The target was a DUF35 domain-containing protein from Actinomycetes.

Target sequence, possibly a single domain of the protein: MSASPTPAVARQVGAAWTQRHGERTTLTVTVCRACAGRWFPPRDTCSTCASDDVEDVTSDTRGTVYASSVVRTAPRGFQAPYVLAYVDISGVRILAHSPSSDRALTPGTEVELTVAPIADSAEGAVLSYAVTPIDDQPAPSGEQR

Starting minibinder: GFLEELEKELKKVWRKYGFLDQFEQHMAIARELHEGFPPLAPETPEEQKEFAKRIAEDIEKLLIKVKKNG

Modelled complex:
């Protein structure tokens, strides 16, 4: 290998709960068979009714923003400001970064799951499941305008 | 430490709005980041307390929007 390595990946937040299927990203969601409650991250016991009758399912790749805010105070290594959102995906409200965004996302915005850098460390980039808006304009990147 | 201060401040905010189920999600992520990457935390105890309060304030802004939308 050459002596010019790509930036290292130090860690991925939620790697055990994140699946990549080519370019698609999904999360593992727990569903309670007793009360139909859903959670993320996955759990062995229902947080609502305490049943052990739960199963893991694969989430959709898309969701809808419920609420979003810009966070202006960040630990060292994060780029501040950054965007956080609660996103409804597969019946679960998930807290995620939106590193591609520079403003809070409007409630109702459609988003897609991805894996993206959220911080830098001395050991390399920190990746995480994240969301990206799908409010793109009608002109795809391949159009010549 | 920083995680203890953050948990304390975030718990106050989450209790106020009744969304304690989501608190565990936030703390799991924070623990993974902090335990794997200690340099991400502020260096002194005083900085850690102040930083935790400011993060909680930013999260409270998000939770206020959640309450208004519910």
């Amino acid at each position: 290998m050459s002596a010019s390595p790509t930036p290292a990946v130090a860690r991925q937040v939620g790697a055990a709960w994140t699946q990549r299927h080519g370019e698609r990203t999904t999360l593992t969601v727990t569903v309670c068979r007793a009360c139909a409650g859903r959670w993320f991250p996955p759990r062995d016991t229902c947080s609502t009714c305490a049943s052990d009758d739960v199963e893991d399912v694969t989430s959709d790749t898309r969701g809808t923003v419920y609420a979003s805010s810009v966070v202006r105070t960040a630990p060292r290594g994060f780029q501040a400001p950054y965007v956080l959102a609660y996103v409804d995906i597969s019946g679960v409200r998930i807290l995620a970064h939106s590193p591609s965004s520079d403003r809070a996302l409007t409630p109702g915005t459609e988003v897609e799951l991805t894996v993206a850098p959220i911080a830098d460390s001395a050991e390399g980039a920190v990746l995480s499941y994240a969301v990206t808006p799908i409010d793109d304009q009608p002109a795809p990147s391949g159009e010549q305008r | 430490g920083f995680l203890e201060e953050l948990e304390k401040e975030l718990k106050k905010v989450w209790r106020k709005y009744g969304f304690l189920d989501q608190f565990e999600q936030h703390m799991a992520i924070a623990r993974e980041l902090h335990e794997g990457f200690p340099p991400l935390a502020p260096e002194t105890p005083e900085e850690q307390k102040e930083f935790a309060k400011r993060i909680a304030e930013d999260i409270e802004k998000l939770l206020i929007k959640v309450k208004k939308n519910g």

All structures and binding effects described here were predicted by computation, and none were measured.

The first mutant changed phenylalanine 51 to tyrosine in the binder's third helix. The starting design could not be placed reliably on the target, so the partners of Phe51 were unknown. Predicted binding stayed about the same, and the start remained the incumbent. Tyr51 lay against the target loop of Thr73, Ala74 and Pro75, where the added hydroxyl apparently offered no advantage.

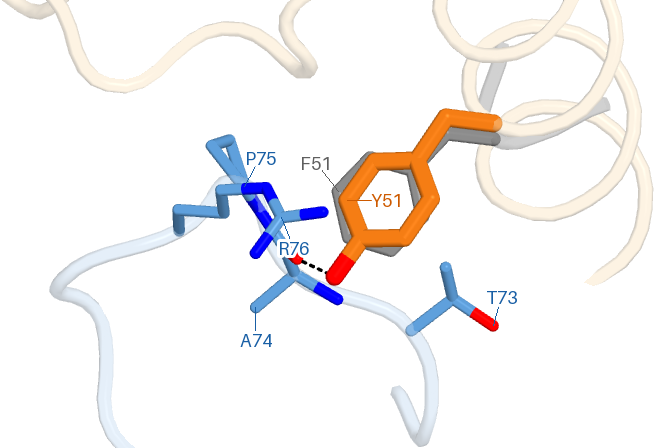
Phenylalanine 51 to tyrosine, with the old side chain in gray, the new one in orange, and target Thr73, Ala74, Pro75 and Arg76 in blue. Each close-up shows one of several predicted models, with close polar atoms joined by dashes; the description keeps to bonds found in a majority of the models.

Next came proline 39 to glutamate, in the loop between the binder's second and third helices, where the original contacts were equally uncertain. This mutant outperformed the start in silico and became the incumbent. Glu39 rested against target Ser121. That contact seemed a thin explanation, and releasing proline's backbone constraint may also have helped the loop settle.

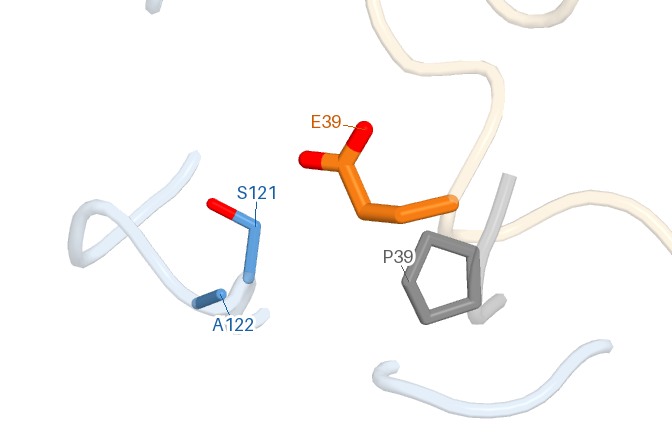
Proline 39 to glutamate, beside target Ser121 and Ala122.

In the second helix, glutamine 25 to tyrosine replaced a residue that touched target Phe40 and Ile94 and hydrogen-bonded to the backbone of Arg93 and Leu95. Predicted binding was weaker, and the mutation was dropped. Tyr25 kept most of these partners, reached target Pro41 and hydrogen-bonded to Tyr129, but lost the bond to Arg93. Glutamine's slender amide, able to donate and accept hydrogen bonds, probably matched this strand's backbone better than a bulky ring.

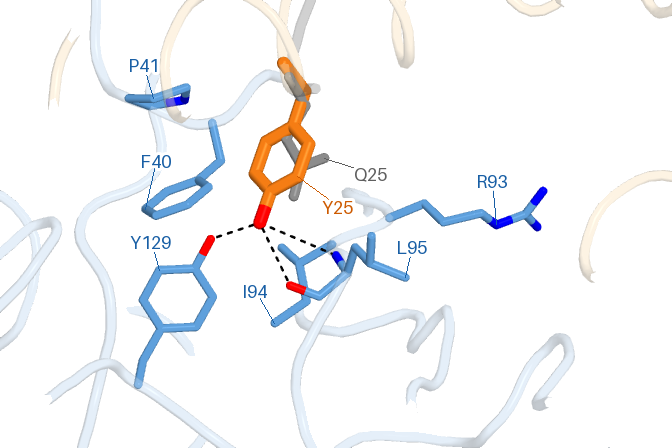
Glutamine 25 to tyrosine, among target Phe40, Pro41, Arg93, Ile94, Leu95 and Tyr129.

Leucine 40 to aspartate altered a binder loop residue that leaned on target Ser121. By the model, this mutant was less likely to bind, so leucine stayed. Asp40 only grazed target Arg76, while binder Phe37 and Glu39 lost touch with target Arg11 and Ser121, respectively. A short, charged side chain next to Glu39 may have unsettled the loop, outweighing new contacts made by the third helix.

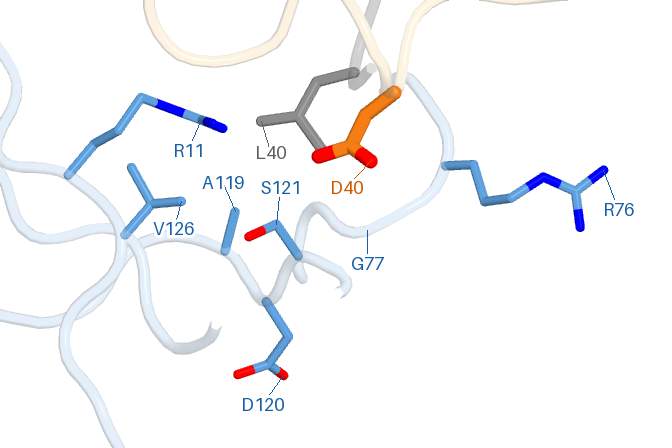
Leucine 40 to aspartate, with target Arg11, Arg76 and Ser121.

Binder Glu32, in the second helix, lay against target Trp17 and hydrogen-bonded to the backbone of Gly14. With glutamate 32 changed to tryptophan, the design underperformed the incumbent in silico and was set aside. Trp32 traded both interactions for contact with target Val13, and binder His26 and Leu63 lost their contacts with target Tyr86. The large ring may have nudged the helices out of position.

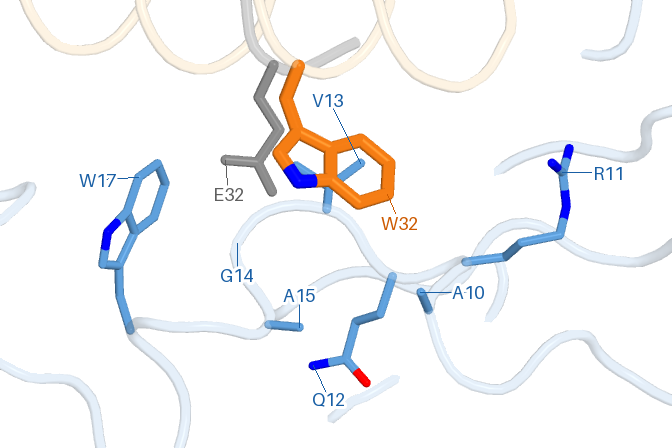
Glutamate 32 to tryptophan, near target Val13, Gly14 and Trp17.

The mutation of lysine 65 to threonine fell in the third helix, where the lysine hydrogen-bonded to the backbone of target Ser68. It made little difference to predicted binding and was not kept. Thr65 lost that bond, presumably for lack of reach, and merely brushed target Pro107. Either the bond contributed little, or a new contact between binder Asp21 and target Trp39 compensated.

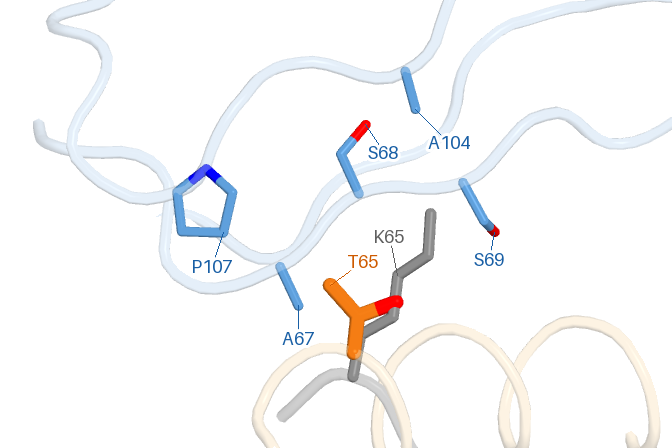
Lysine 65 to threonine, with target Ser68 and Pro107.

Phenylalanine 37 to isoleucine exchanged a ring in the binder's loop that touched target Arg11, Gln12, Val13 and Val126. The mutant performed on a par with the incumbent in silico, and Phe37 was retained. Ile37 held on to target Val126 and met Phe78 in place of the other partners. This patch seemed to accept hydrophobic side chains of different shapes. Binder Glu39 and Leu40 also left target Ser121 at no evident cost.

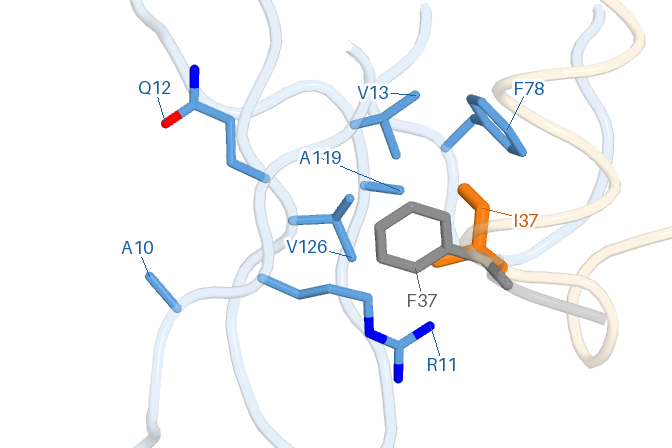
Phenylalanine 37 to isoleucine, among target Arg11, Gln12, Val13, Phe78 and Val126.

At the end of the third helix, asparagine 69 to methionine replaced a residue that hydrogen-bonded to the backbone of target Tyr66 and touched Pro107. The model found the mutant about as likely to bind, and the incumbent stood. Met69 lay against both target residues without the hydrogen bond, suggesting a roughly even trade of polar for nonpolar contact.

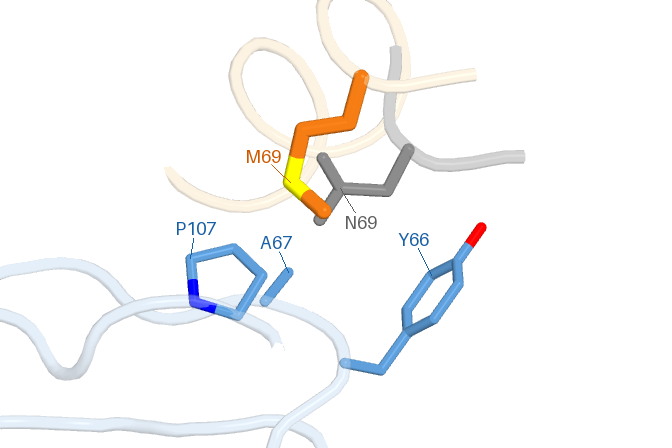
Asparagine 69 to methionine, beside target Tyr66, Ala67 and Pro107.

Leucine 62 to tryptophan enlarged a third-helix residue seated on the target's strands, against Ala67, Ser68, Ser69, Leu84 and Tyr86. Weaker predicted binding followed, and leucine was kept. Trp62 covered much the same patch, exchanging target Leu84 for Ala85, while binder Leu63 came away from target Tyr86. The indole was probably too bulky for the helix to sit as it had.

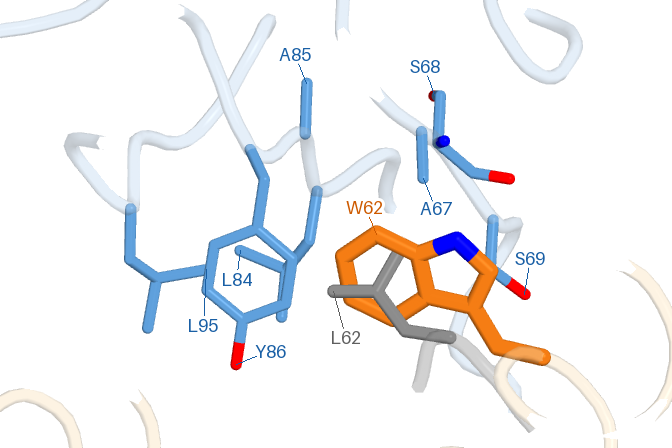
Leucine 62 to tryptophan, against target Ala67, Ser68, Ser69, Leu84, Ala85 and Tyr86.

One turn earlier, binder Asp58 touched target Val71. Mutating aspartate 58 to leucine left predicted binding essentially unchanged, and the mutation was not carried forward. Leu58 reached target Leu84 as well as Val71, and binder Lys61 gained a hydrogen bond to target Ser69. Losses elsewhere, at target Trp17, Tyr86 and Ser121, may have cancelled the benefit of the added hydrophobic contact.

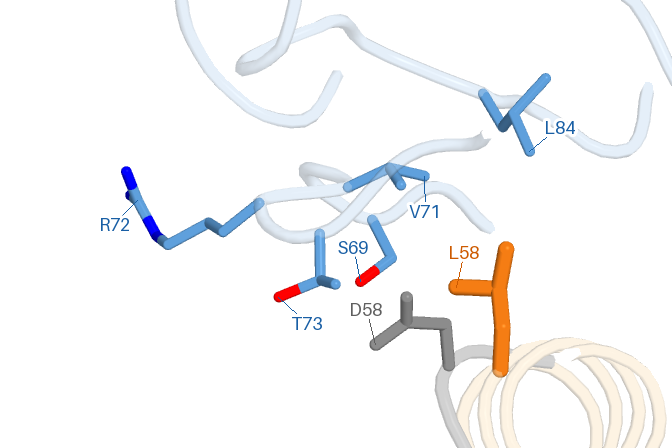
Aspartate 58 to leucine, with target Ser69, Val71 and Leu84.

Isoleucine 55 to tyrosine, also in the third helix, changed a residue with no lasting contact to the target. By the model, this mutant was far more likely to bind, and it became the incumbent. Tyr55 lay on target Val71 and Thr73. Binder Phe51 also gained contact with target Thr73, and binder Leu40 formed a backbone-to-backbone hydrogen bond with target Arg76, although some contacts elsewhere lapsed. The longer aromatic side chain likely bridged a gap that isoleucine could not span.

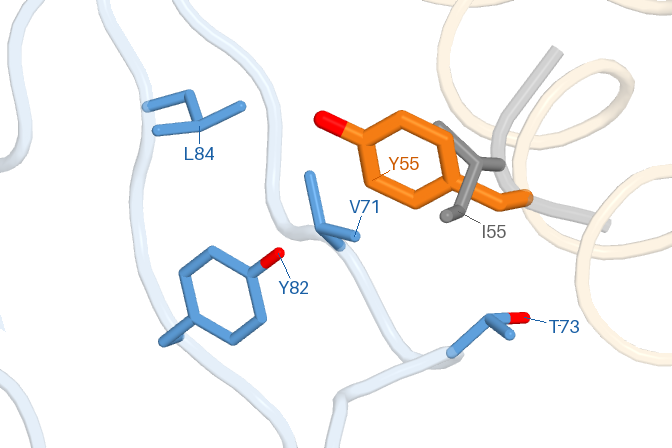
Isoleucine 55 to tyrosine, near target Val71, Thr73, Tyr82 and Leu84.

In the second helix, glutamine 22 to leucine replaced a polar residue resting on target Tyr86. Predicted binding was stronger, and the mutation joined the incumbent. Leu22 kept that contact and added target Arg93. A nonpolar side chain plausibly suited the tyrosine ring and the aliphatic stretch of the arginine, without the cost of stripping water from an amide.

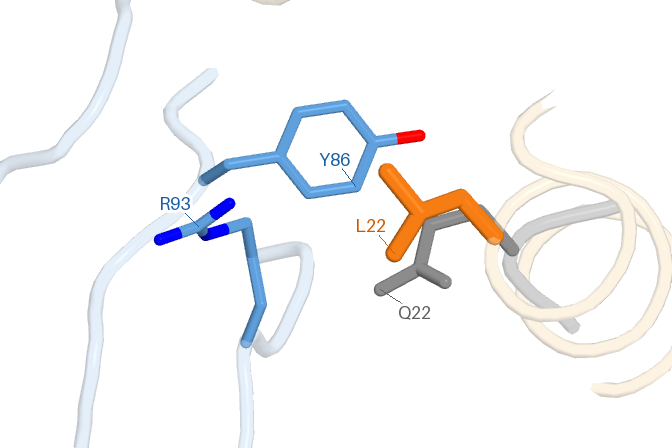
Glutamine 22 to leucine, beside target Tyr86 and Arg93.

Phenylalanine 51 to methionine returned to the third helix, where the ring now sat against target Thr73, Ala74 and Pro75. The mutant underperformed in silico and was discarded. Met51 touched the same residues, but binder Arg54 lost its backbone hydrogen bond to target Thr73, binder Tyr55 left that threonine, and the bond from binder Leu40 to target Arg76 disappeared. Since tyrosine had been tolerated here in the starting design, a rigid ring may have braced this region better than a flexible chain.

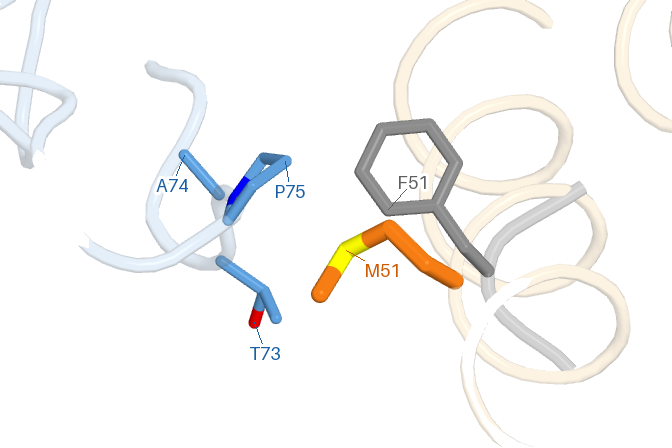
Phenylalanine 51 to methionine, against target Thr73, Ala74 and Pro75.

Histidine 26 to glutamate changed a second-helix residue that lay against target Leu95. Predicted binding was far weaker, and histidine stayed. Glu26 scarcely reached that leucine, binder Gln25 lost a hydrogen bond to the backbone of target Phe40, and binder Leu33 parted from target Val13. Placing a carboxylate beside a hydrophobic strand residue probably carried a heavy desolvation cost.

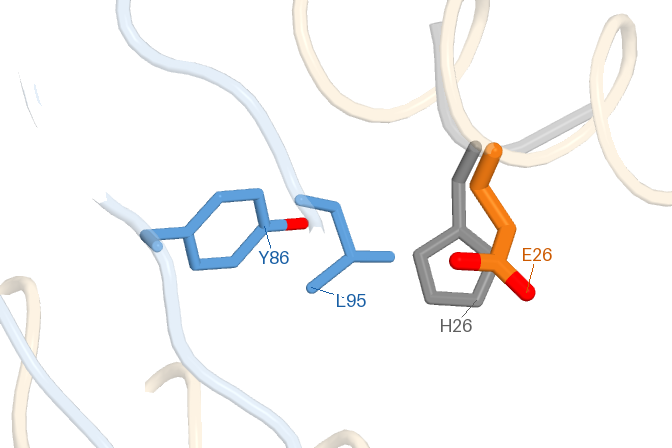
Histidine 26 to glutamate, with target Tyr86 and Leu95.

Leucine 62 to isoleucine swapped isomers at the third-helix position then touching target Ala67, Ser68, Ser69 and Tyr86. The model judged the mutant much less likely to bind, and the incumbent held. Ile62 had the same partners. Binder Glu32 and Phe37 lost contacts along target Gln12 to Gly14, but others formed, so the contacts did not explain the size of the drop. Taken with the tryptophan result, it suggested a site sensitive to shape, where branching next to the backbone fitted poorly and may have destabilized the helix.

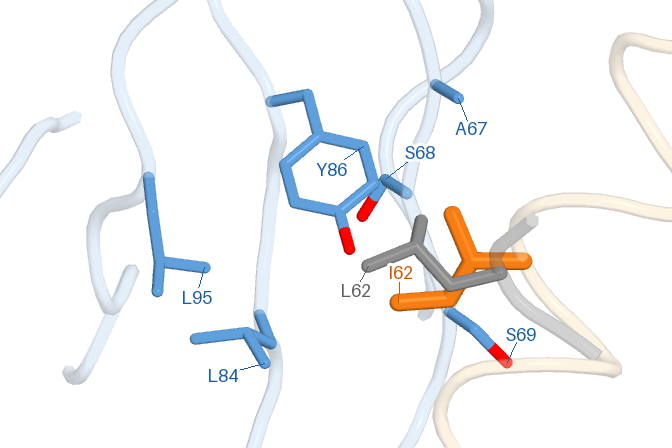
Leucine 62 to isoleucine, against target Ala67, Ser68, Ser69 and Tyr86.

In the first helix, tryptophan 14 to tyrosine replaced a ring that only skimmed target Tyr86. This mutant outperformed the incumbent in silico and took its place. Tyr14 hydrogen-bonded to target Tyr86, although bonds from binder Gln25 to target Phe40 and from binder Val66 to target Tyr66 were lost. The hydroxyl likely turned a glancing contact into a specific one.

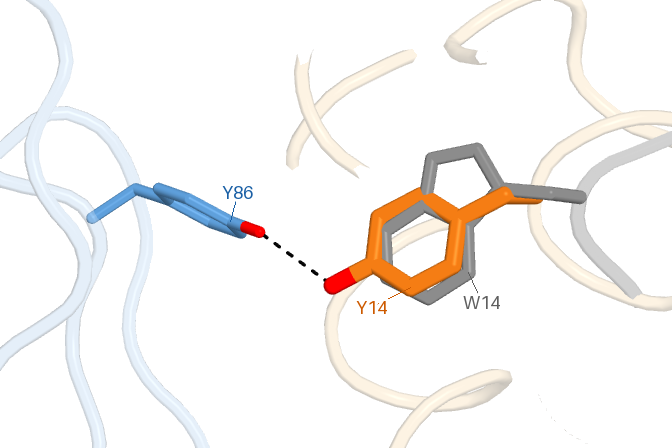
Tryptophan 14 to tyrosine, beside target Tyr86.

The best design overall combined tryptophan 14 to tyrosine, glutamine 22 to leucine, proline 39 to glutamate and isoleucine 55 to tyrosine. Its predicted binding was far stronger than that of the start, and its interface was modelled with confidence.

Final sequence: GFLEELEKELKKVYRKYGFLDLFEQHMAIARELHEGFPELAPETPEEQKEFAKRYAEDIEKLLIKVKKNG

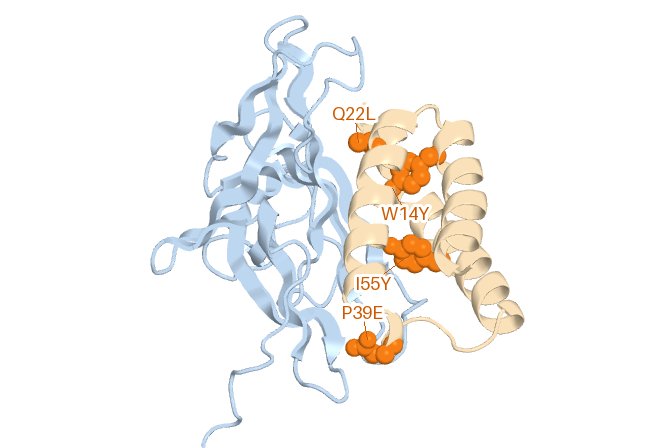
The whole final complex, with the target in pale blue, the binder in pale orange and the side chains that differ from the start as orange spheres.

Taken together, the predictions favored a binder whose second and third helices covered the target's strands and adjoining loops. In the third helix, they favored an aromatic ring at 51 against target Thr73 to Pro75, a tyrosine at 55 reaching target Val71 and Thr73, and leucine at 62 over target Ala67 to Ser69 and Tyr86. That target tyrosine was also best served by a nonpolar leucine at binder position 22 and a hydrogen-bonding tyrosine at 14, from the first helix. Along the second helix, the model preferred glutamine at 25 for the backbone of target Arg93 and Leu95, histidine at 26 against that leucine, and glutamate at 32 beside target Val13, Gly14 and Trp17. In the binder's loop, it preferred glutamate to proline at 39, and leucine to aspartate at 40.

Binder positions 37, 58, 65 and 69 each tolerated the one alternative tried. The predictions argued against acidic side chains at 26 and 40, large aromatics at 25, 32 and 62, methionine at 51, and even the seemingly conservative isoleucine at 62.